Minibinder design review: an RNA 2',3'-cyclic phosphodiesterase

The target is an RNA 2',3'-cyclic phosphodiesterase from Pseudonocardiaceae. Its site spans several strands and nearby loops, mixing aromatic side chains with arginines and histidines.

Target sequence: MRLFTAAIPPREVREHLAEALATTSGADWVPQESWHITIGYYGEDDPAARAPWVRERTQGLAAPRVSLTGAGNFGHTLWMGVSRVDPAFDALGRALRWNDRHEWHPHLTIGHGDPLALPYESPEWTINEIVLIGAAQRYEYTVLDRFEFAAKATSPVPDAP

Starting minibinder, 93 residues: MSKRLKKINIILEYIKDYVKENLMDDDDLIEFLSKGREAIAAVVDKNAGKLSSDAKKLFGNIDSMSEKDAESKVSSFTTQQLIDLAKELKKLA

Predicted starting complex, target first:
């Protein structure tokens, strides 16, 4: 079974993106339920070994704040980019990518077809968790484990007299 | 491993990493690339006259390259060129 880690956009962001794509034609769209942002790809791998590895590598990481940042493509594979403003997102990539031999291009694959000229930004969201996914076939994904980022501790402000 | 196979391996590993990270849903392409450098060398050698311009720039000149030249050349390719190369090699296989 092929394993990868991903962030899944929340429903509000998925709906916002779907609405933007609904005004566009000529592409073979990826089903919305399959939308994800790949963080690390591990190939054929053992989830019982990989899941503890992911948990260890995510210890102490802050939850990144991101948005989807406009259409791009790799040939006829169409995608939305992911914002790189929050350094916590790059830290997540460094922790979970299998190697660093070339620059990370985080993206959400939206479909296949001719390149789009679509200026788009989604609402921002906080990636509160990532998932380990097993892929049996194309678009047949099973969530195998979940990894929440630690919430930052906050203390109540003492009452002033 | 021969000097030729070492250079093919450098090119193949660069392409594999890029395809795995960016086209993870293309199971058949990833499986093909995982067959390794000997399989890729066989495809290139069997199909030398059918290679695209981009494939010729890498594989047609490979004996005249150093290992550093091979890495420099493949790293100069765009994402689209690398994906097209991977798909070409699979199609010729």
């Amino acid at each position: 079974m092929r394993l990868f880690t991903a962030a899944i956009p929340p429903r509000e962001v998925r709906e916002h993106l779907a609405e933007a794509l609904a005004t566009t034609s000529g592409a073979d769209w990826v089903p919305q339920e399959s939308w994800h942002i790949t963080i690390g790809y591990y190939g054929e791998d053992d989830p019982a070994a990989r899941a503890p590895w992911v948990r260890e590598r995510t210890q102490g990481l802050a939850a990144p704040r991101v948005s989807l940042t406009g259409a791009g493509n790799f040939g006829h594979t169409l995608w939305m980019g992911v914002s790189r403003v929050d350094p916590a997102f790059d830290a997540l990539g460094r922790a979970l990518r299998w190697n660093d031999r070339h620059e990370w291009h985080p993206h959400l694959t939206i479909g296949h077809g001719d390149p789009l000229a679509l200026p788009y930004e989604s609402p921002e969201w906080t990636i509160n968790e990532i998932v380990l996914i097993g892929a049996a076939q194309r678009y047949e994904y099973t969530v195998l484990d979940r990894f929440e980022f630690a919430a930052k501790a906050t203390s109540p402000v003492p009452d002033a007299p | 491993m021969s000097k030729r196979l070492k250079k093919i391996n450098i090119i193949l590993e660069y392409i594999k990493d890029y395809v795995k990270e960016n086209l993870m849903d293309d199971d058949d392409l990833i499986e093909f690339l995982s067959k390794g450098r000997e399989a890729i060398a066989a495809v290139v050698d069997k199909n030398a006259g059918k290679l695209s311009s981009d494939a010729k720039k890498l594989f047609g000149n490979i004996d005249s390259m150093s290992e550093k030249d091979a890495e420099s050349k493949v790293s100069s390719f765009t994402t689209q060129q690398l994906i097209d190369l991977a798909k070409e090699l699979k199609k010729l296989a």

The binder meets the site through helix 1, the following loop, the start of helix 2, and helix 6. Each round edits the working design, the best one so far. All structures and binding effects here are computed, not measured.

Round 1. Predicted engagement of the target wanes with E21Q and M24L. In the starting binder, Glu21 forms a salt bridge with target Arg97, and Met24 lies against target Phe4 and Tyr41. The variant cannot be placed reliably. Either the lost charge or the less flexible, branched leucine could be responsible, and neither edit is kept.

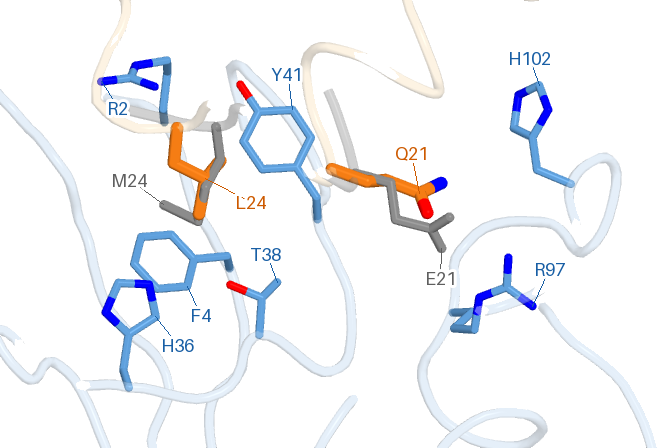
E21Q and M24L, with old side chains in gray, new ones in orange, and target residues including Phe4, Tyr41 and Arg97 in blue. These views use one predicted model apiece and draw its polar contacts as dashes; the text goes by what most predictions agree on, which may be fewer bonds.

Round 2. If we introduce L23V, we expect steady binding. In the binder's loop, Leu23 touches target Thr77, and valine touches both Thr77 and Phe74. Binder Asp25 trades its hydrogen bond with target Tyr141 for one with His112. A smaller hydrophobic residue seems adequate but brings no advantage, so leucine stays.

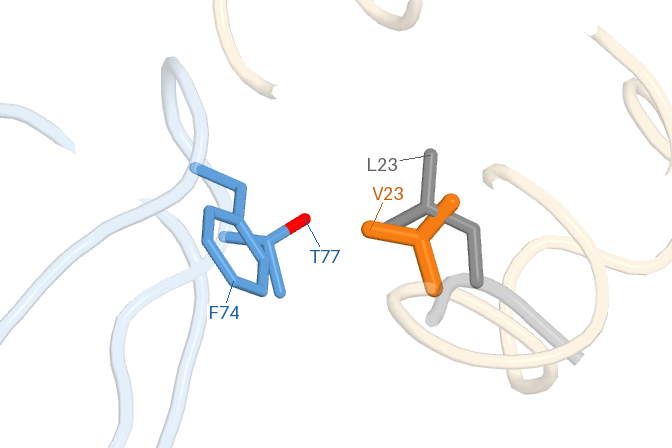
L23V beside target Phe74 and Thr77.

Round 3. Binding-wise, the Y18V variant is predicted to be greatly improved. Both side chains rest on target His102 from helix 1. Nearby, binder Tyr14 now meets target Arg101 and hydrogen-bonds to its backbone, while binder Asp27 moves its salt bridge from target Arg2 to Arg138. Removing the bulky ring may let the helix settle against the target's loop. Y18V joins the working design.

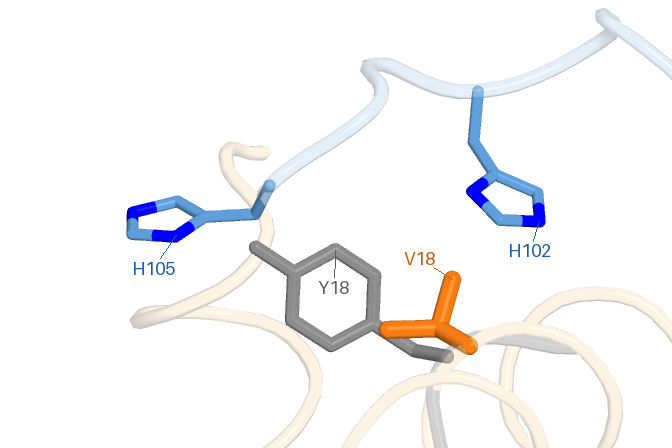
Y18V with target His102 and His105.

Round 4. Swap in N22E and the binder ends up far weaker in the prediction. Asn22, at the end of binder helix 1, sits against target Phe74 and His107, and its backbone hydrogen-bonds to His107. No dependable arrangement emerges with glutamate, perhaps because a longer, charged side chain fits poorly by these rings. Asn22 stays.

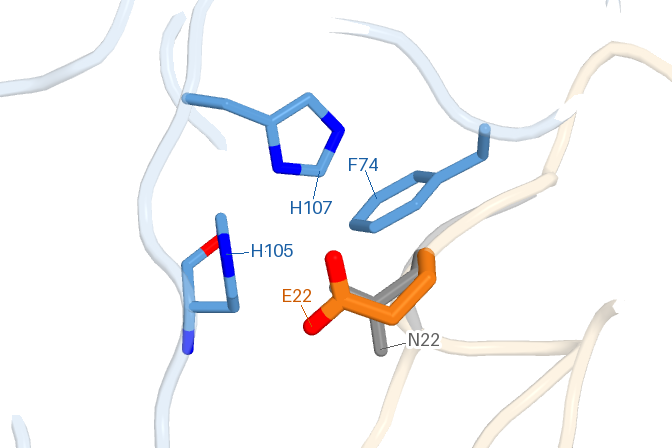
N22E, laid onto the earlier design's pose, near target Phe74, His105 and His107.

Round 5. Modelled engagement by the D27Y variant persists unchanged. On binder helix 2, Asp27 pairs with target Arg138. Tyrosine instead lies against target Arg2 and Gln137 and hydrogen-bonds to Arg2 and the Arg138 backbone. These contacts plausibly offset the lost salt bridge, and the edit is not adopted.

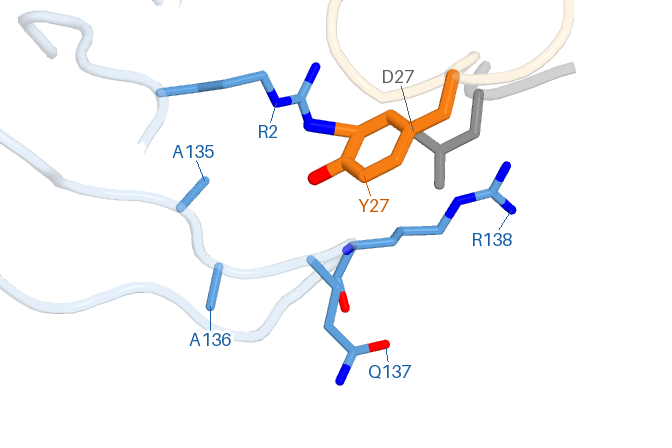
D27Y among target Arg2, Gln137 and Arg138.

Round 6. With N22Y and M24P, we expect much looser binding. Binder Asn22 normally meets target Phe74 and His107, while binder Met24 covers target Phe4 and Tyr41 and hydrogen-bonds through its backbone to Arg2. The variant's placement is uncertain. Tyrosine may crowd the site or proline may distort the loop, but their effects cannot be separated. Both are dropped.

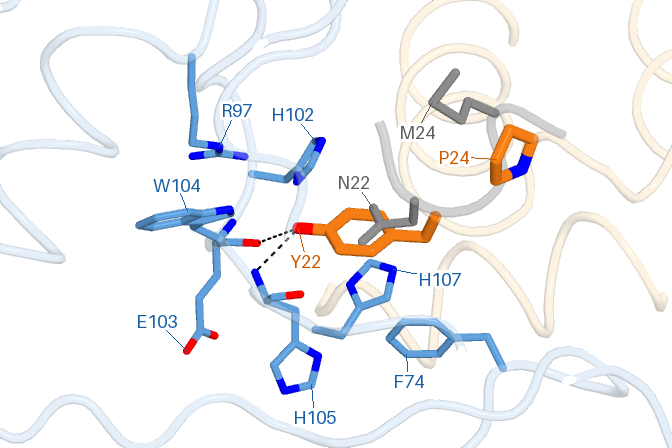
N22Y and M24P, with target residues including Phe74, His105 and His107.

Round 7. Predicted binding is unchanged by L23V, now tried alongside binder Val18. Leucine and valine both reach target Phe74 and Thr77. Binder Met24 adds contact with target Thr38 and binder Asp25 bonds to target His112, but binder Asp27 loses its bridge to target Arg138. Either aliphatic residue again seems to serve, and leucine remains.

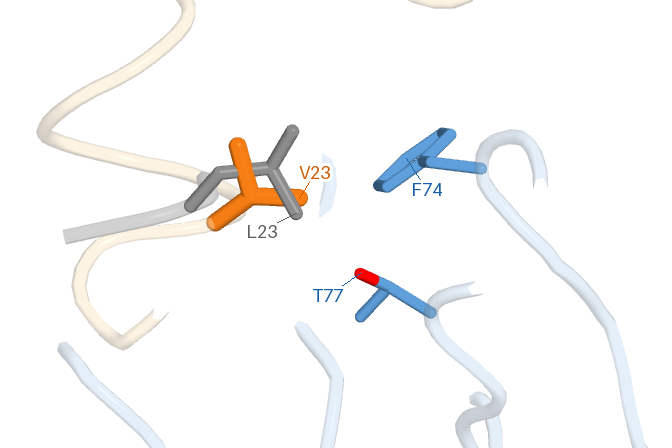
L23V against target Phe74 and Thr77.

Round 8. Swap in E21I and the computed binding ends up far weaker. Isoleucine on helix 1 leans on target Tyr41 but cannot replace the salt bridge from binder Glu21 to target Arg97. Binder Asp27 also loses its bridge, and new contacts from binder Met24 and Thr79 do not compensate. This suggests that the charge pair matters more than hydrophobic contact here, and Glu21 stays.

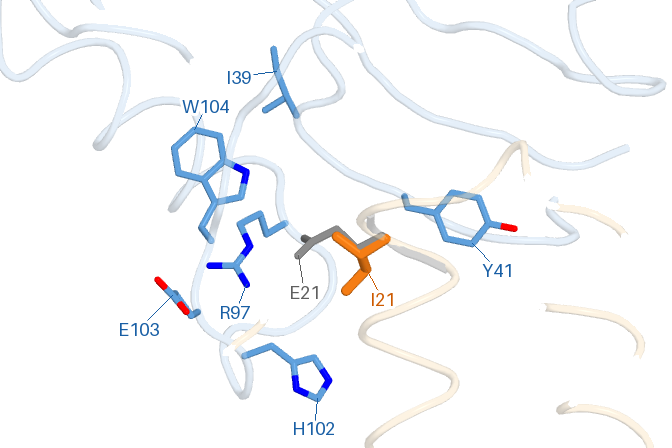
E21I near target Tyr41, Arg97 and His102.

Round 9. Predicted engagement wanes sharply with N22F and D25P, and the binder shifts on the target. Its Phe22 keeps the asparagine's contacts and adds target His105. Its Pro25 gives up hydrogen bonds to target Arg138 and Tyr141, bonding through its backbone to Arg2 and touching Phe4, His36 and Tyr141. Binder Asp26 gains contacts, but Leu23 leaves target Phe74 and Met24 leaves target Phe4 and Arg2. The displaced loop may explain the loss, though either edit could cause it. Neither is kept.

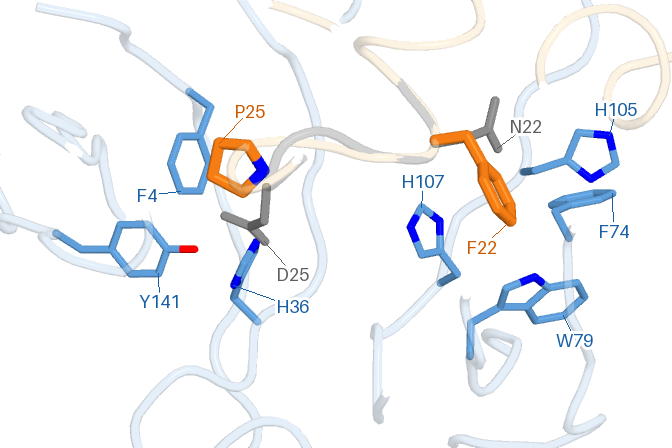
N22F and D25P, with the old binder laid onto the new pose, near target Phe4, Phe74, His107 and Tyr141.

Round 10. If we introduce D25E and I83L, the prediction is looser binding. Binder Glu25 still touches target Tyr139 but lacks the hydrogen bonds that Asp25 makes to target Arg138 and Tyr141. On binder helix 6, Leu83 meets target Phe74 as isoleucine does. The longer acid looks the likelier cause, although it is not tested alone. Both edits are set aside.

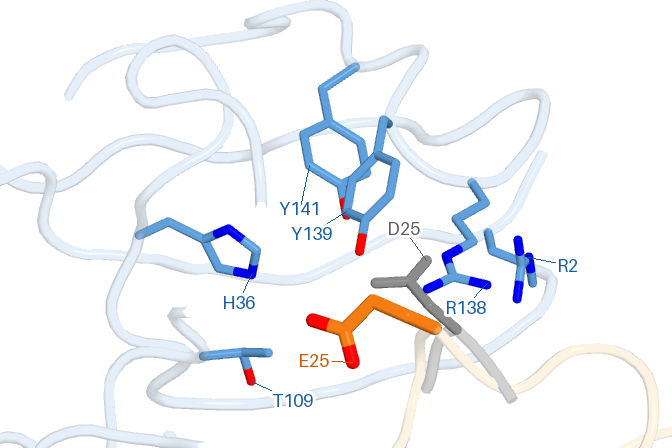
D25E near target Arg2, Arg138, Tyr139 and Tyr141.

Round 11. Binding-wise, the T79Y variant is predicted to be severely impaired. Thr79 on binder helix 6 nestles among target Phe74, Glu103 and His105, hydrogen-bonding to Glu103. Tyrosine keeps contact with the two rings and bonds to His105, but loses Glu103 altogether. A hydroxyl held close to the backbone probably suits this spot better, and threonine stays.

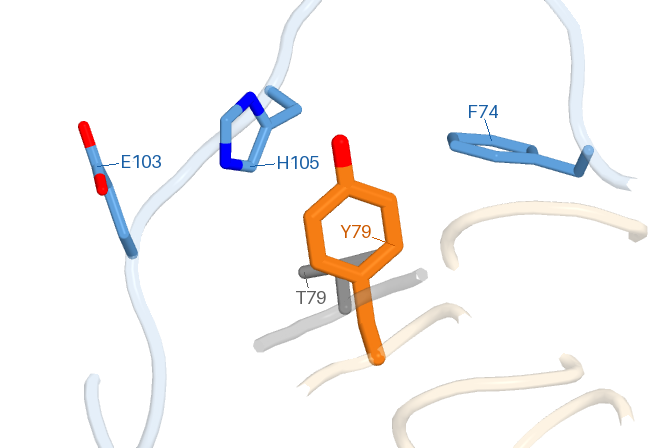
T79Y with target Phe74, Glu103 and His105.

Round 12. Swap in K3P and L85I and we have a stronger predicted binder. Neither position, on helices 1 and 6 respectively, holds a lasting target contact before or after. Elsewhere, binder Thr79 gains backbone-mediated hydrogen bonds with target Glu103, binder Gln80 bonds to the backbone of target Asn73, and binder Tyr14 stops resting on target Arg101. The effect appears indirect and cannot be assigned to either edit. Both enter the working design.

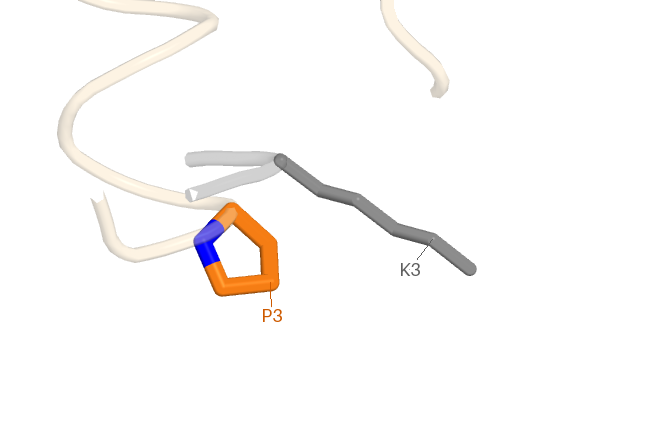
K3P, with no target residue close enough to draw.

Round 13. Modelled engagement falls steeply with D17Q and K20I, both on helix 1. Binder Asp17 only grazes target His102, whereas glutamine contacts target Asn99. Isoleucine, like binder Lys20, lies on target Tyr41. Binder Met24, Asp25 and Gln80 lose hydrogen bonds while Thr79 and Lys87 gain them. The local contacts do not explain so large a drop, and the pair is discarded.

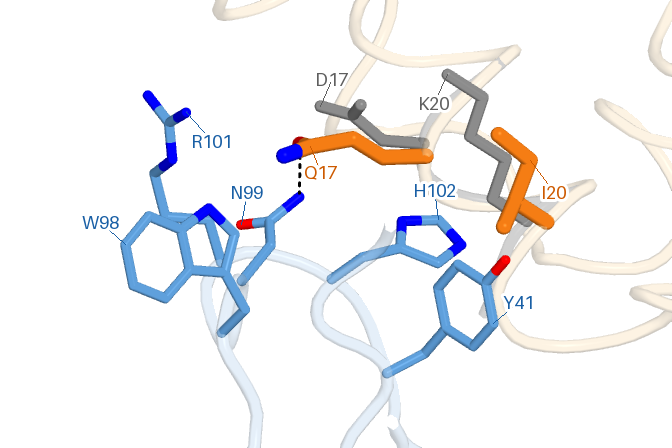
D17Q and K20I near target Tyr41, Asn99 and His102.

Round 14. Introducing E21I and I83V gives much looser predicted binding. Binder residue 21 exchanges a salt bridge to target Arg97 and a hydrogen bond to His102 for contact with Tyr41. Binder Val83 still reaches target Phe74, though its neighbours Thr79 and Gln80 lose contacts. Round 8 suggests that E21I could be enough to explain this, leaving the effect of I83V unknown. Neither is retained.

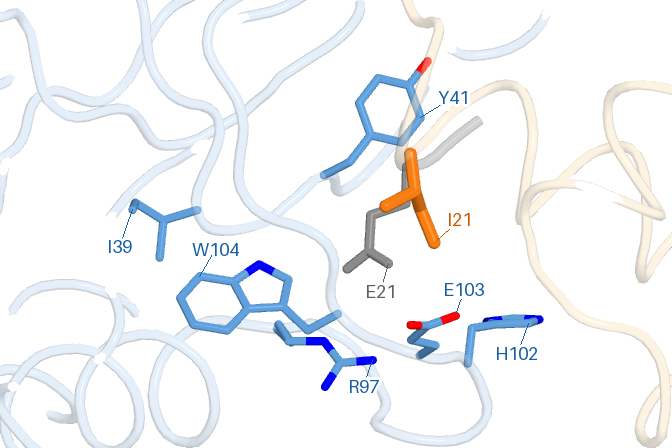
E21I with target Tyr41, Arg97 and His102.

Round 15. In computed binding, the D28V variant is unchanged. Neither aspartate nor valine at this helix 2 position keeps a contact with the target, which may be why losing the charge matters little. The working design stays as it is.

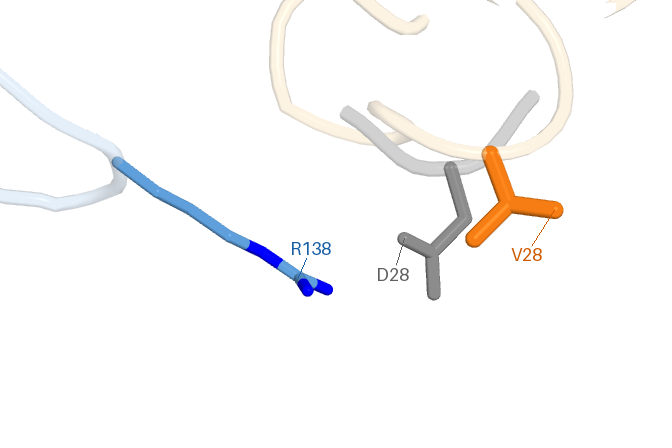
D28V and target Arg138.

Round 16. Swap in T78Y and the binder is expected to end up far weaker. Its Thr78, in the loop before helix 6, only brushes target Glu103, yet the variant finds no convincing position on the target. A large ring may obstruct the approach or disturb the start of the helix. Threonine is retained.

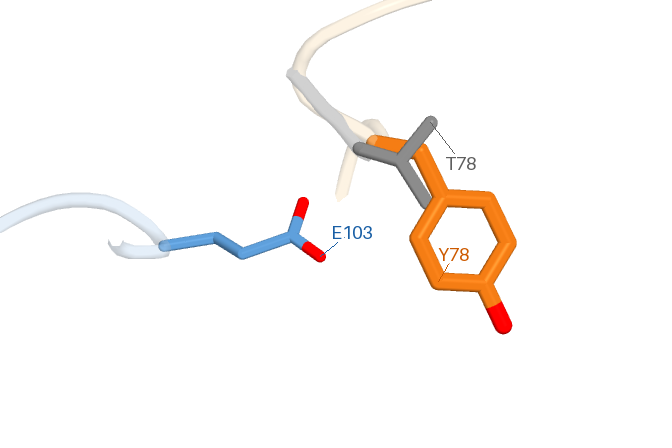
T78Y, laid onto the earlier design's pose, beside target Glu103.

Round 17. Predicted engagement holds steady with D28S. Serine, like binder Asp28, has no regular partner on the target. Together with the valine result, this points to a tolerant position, and the edit is not carried forward.

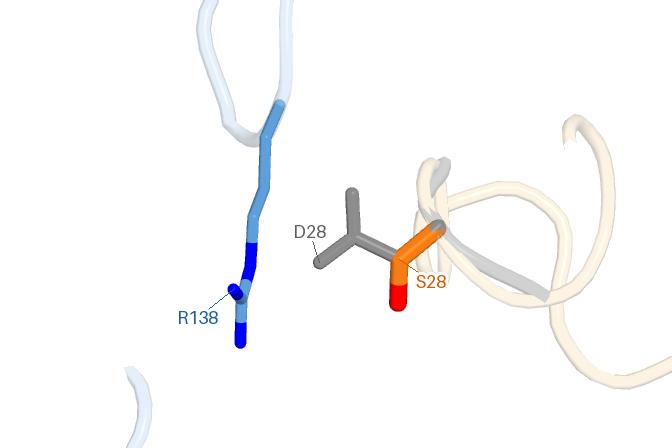
D28S and target Arg138.

Round 18. If we introduce K87L, we expect tighter binding. Lys87 on binder helix 6 lies against target Phe74 and Gly75, which leucine only skims, while binder Tyr14 regains its packing against target Arg101. Lighter local contact does not explain the gain, although removing a charge beside an aromatic ring or steadying the helix might. K87L is kept.

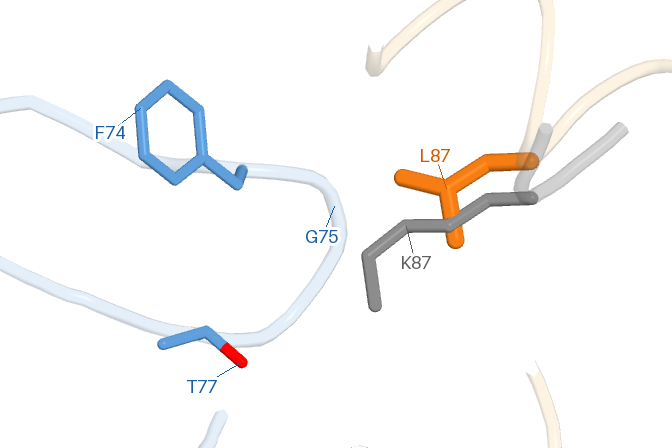
K87L near target Phe74, Gly75 and Thr77.

The best design overall carries K3P, Y18V, L85I and K87L. It is predicted to bind far better than the start, with a confidently modelled interface.

Final sequence: MSPRLKKINIILEYIKDVVKENLMDDDDLIEFLSKGREAIAAVVDKNAGKLSSDAKKLFGNIDSMSEKDAESKVSSFTTQQLIDIALELKKLA

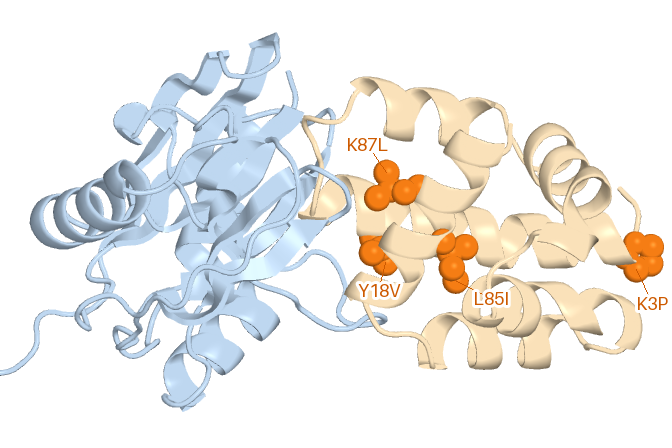
The final complex, with the target pale blue, the binder pale orange, and side chains that differ from the start as orange spheres.

For this target, the predictions favor an interface built around the end of binder helix 1 and its loop. Position 21 wants an acid for target Arg97, position 22 a compact asparagine by target Phe74 and His107, and position 18 valine over tyrosine against target His102. Leucine or valine serves at 23. The best design also keeps Tyr14 on target Arg101, Lys20 on target Tyr41, Met24 across target Phe4 and Tyr41, and Asp25 bonded to target Tyr141, though none of these is tested alone.

On binder helix 6, the predictions favor a small hydroxyl side chain at 79 for target Glu103 and leucine over lysine at 87, with Gln80 and Ile83 covering target Phe74. Binder positions 27 and 28 tolerate the edits tried. The changes to avoid are a hydrophobic replacement for Glu21, glutamate at 22 and bulky rings at 78 or 79. On the less direct evidence of paired edits, rings at 22 and proline at 24 or 25 are also disfavored.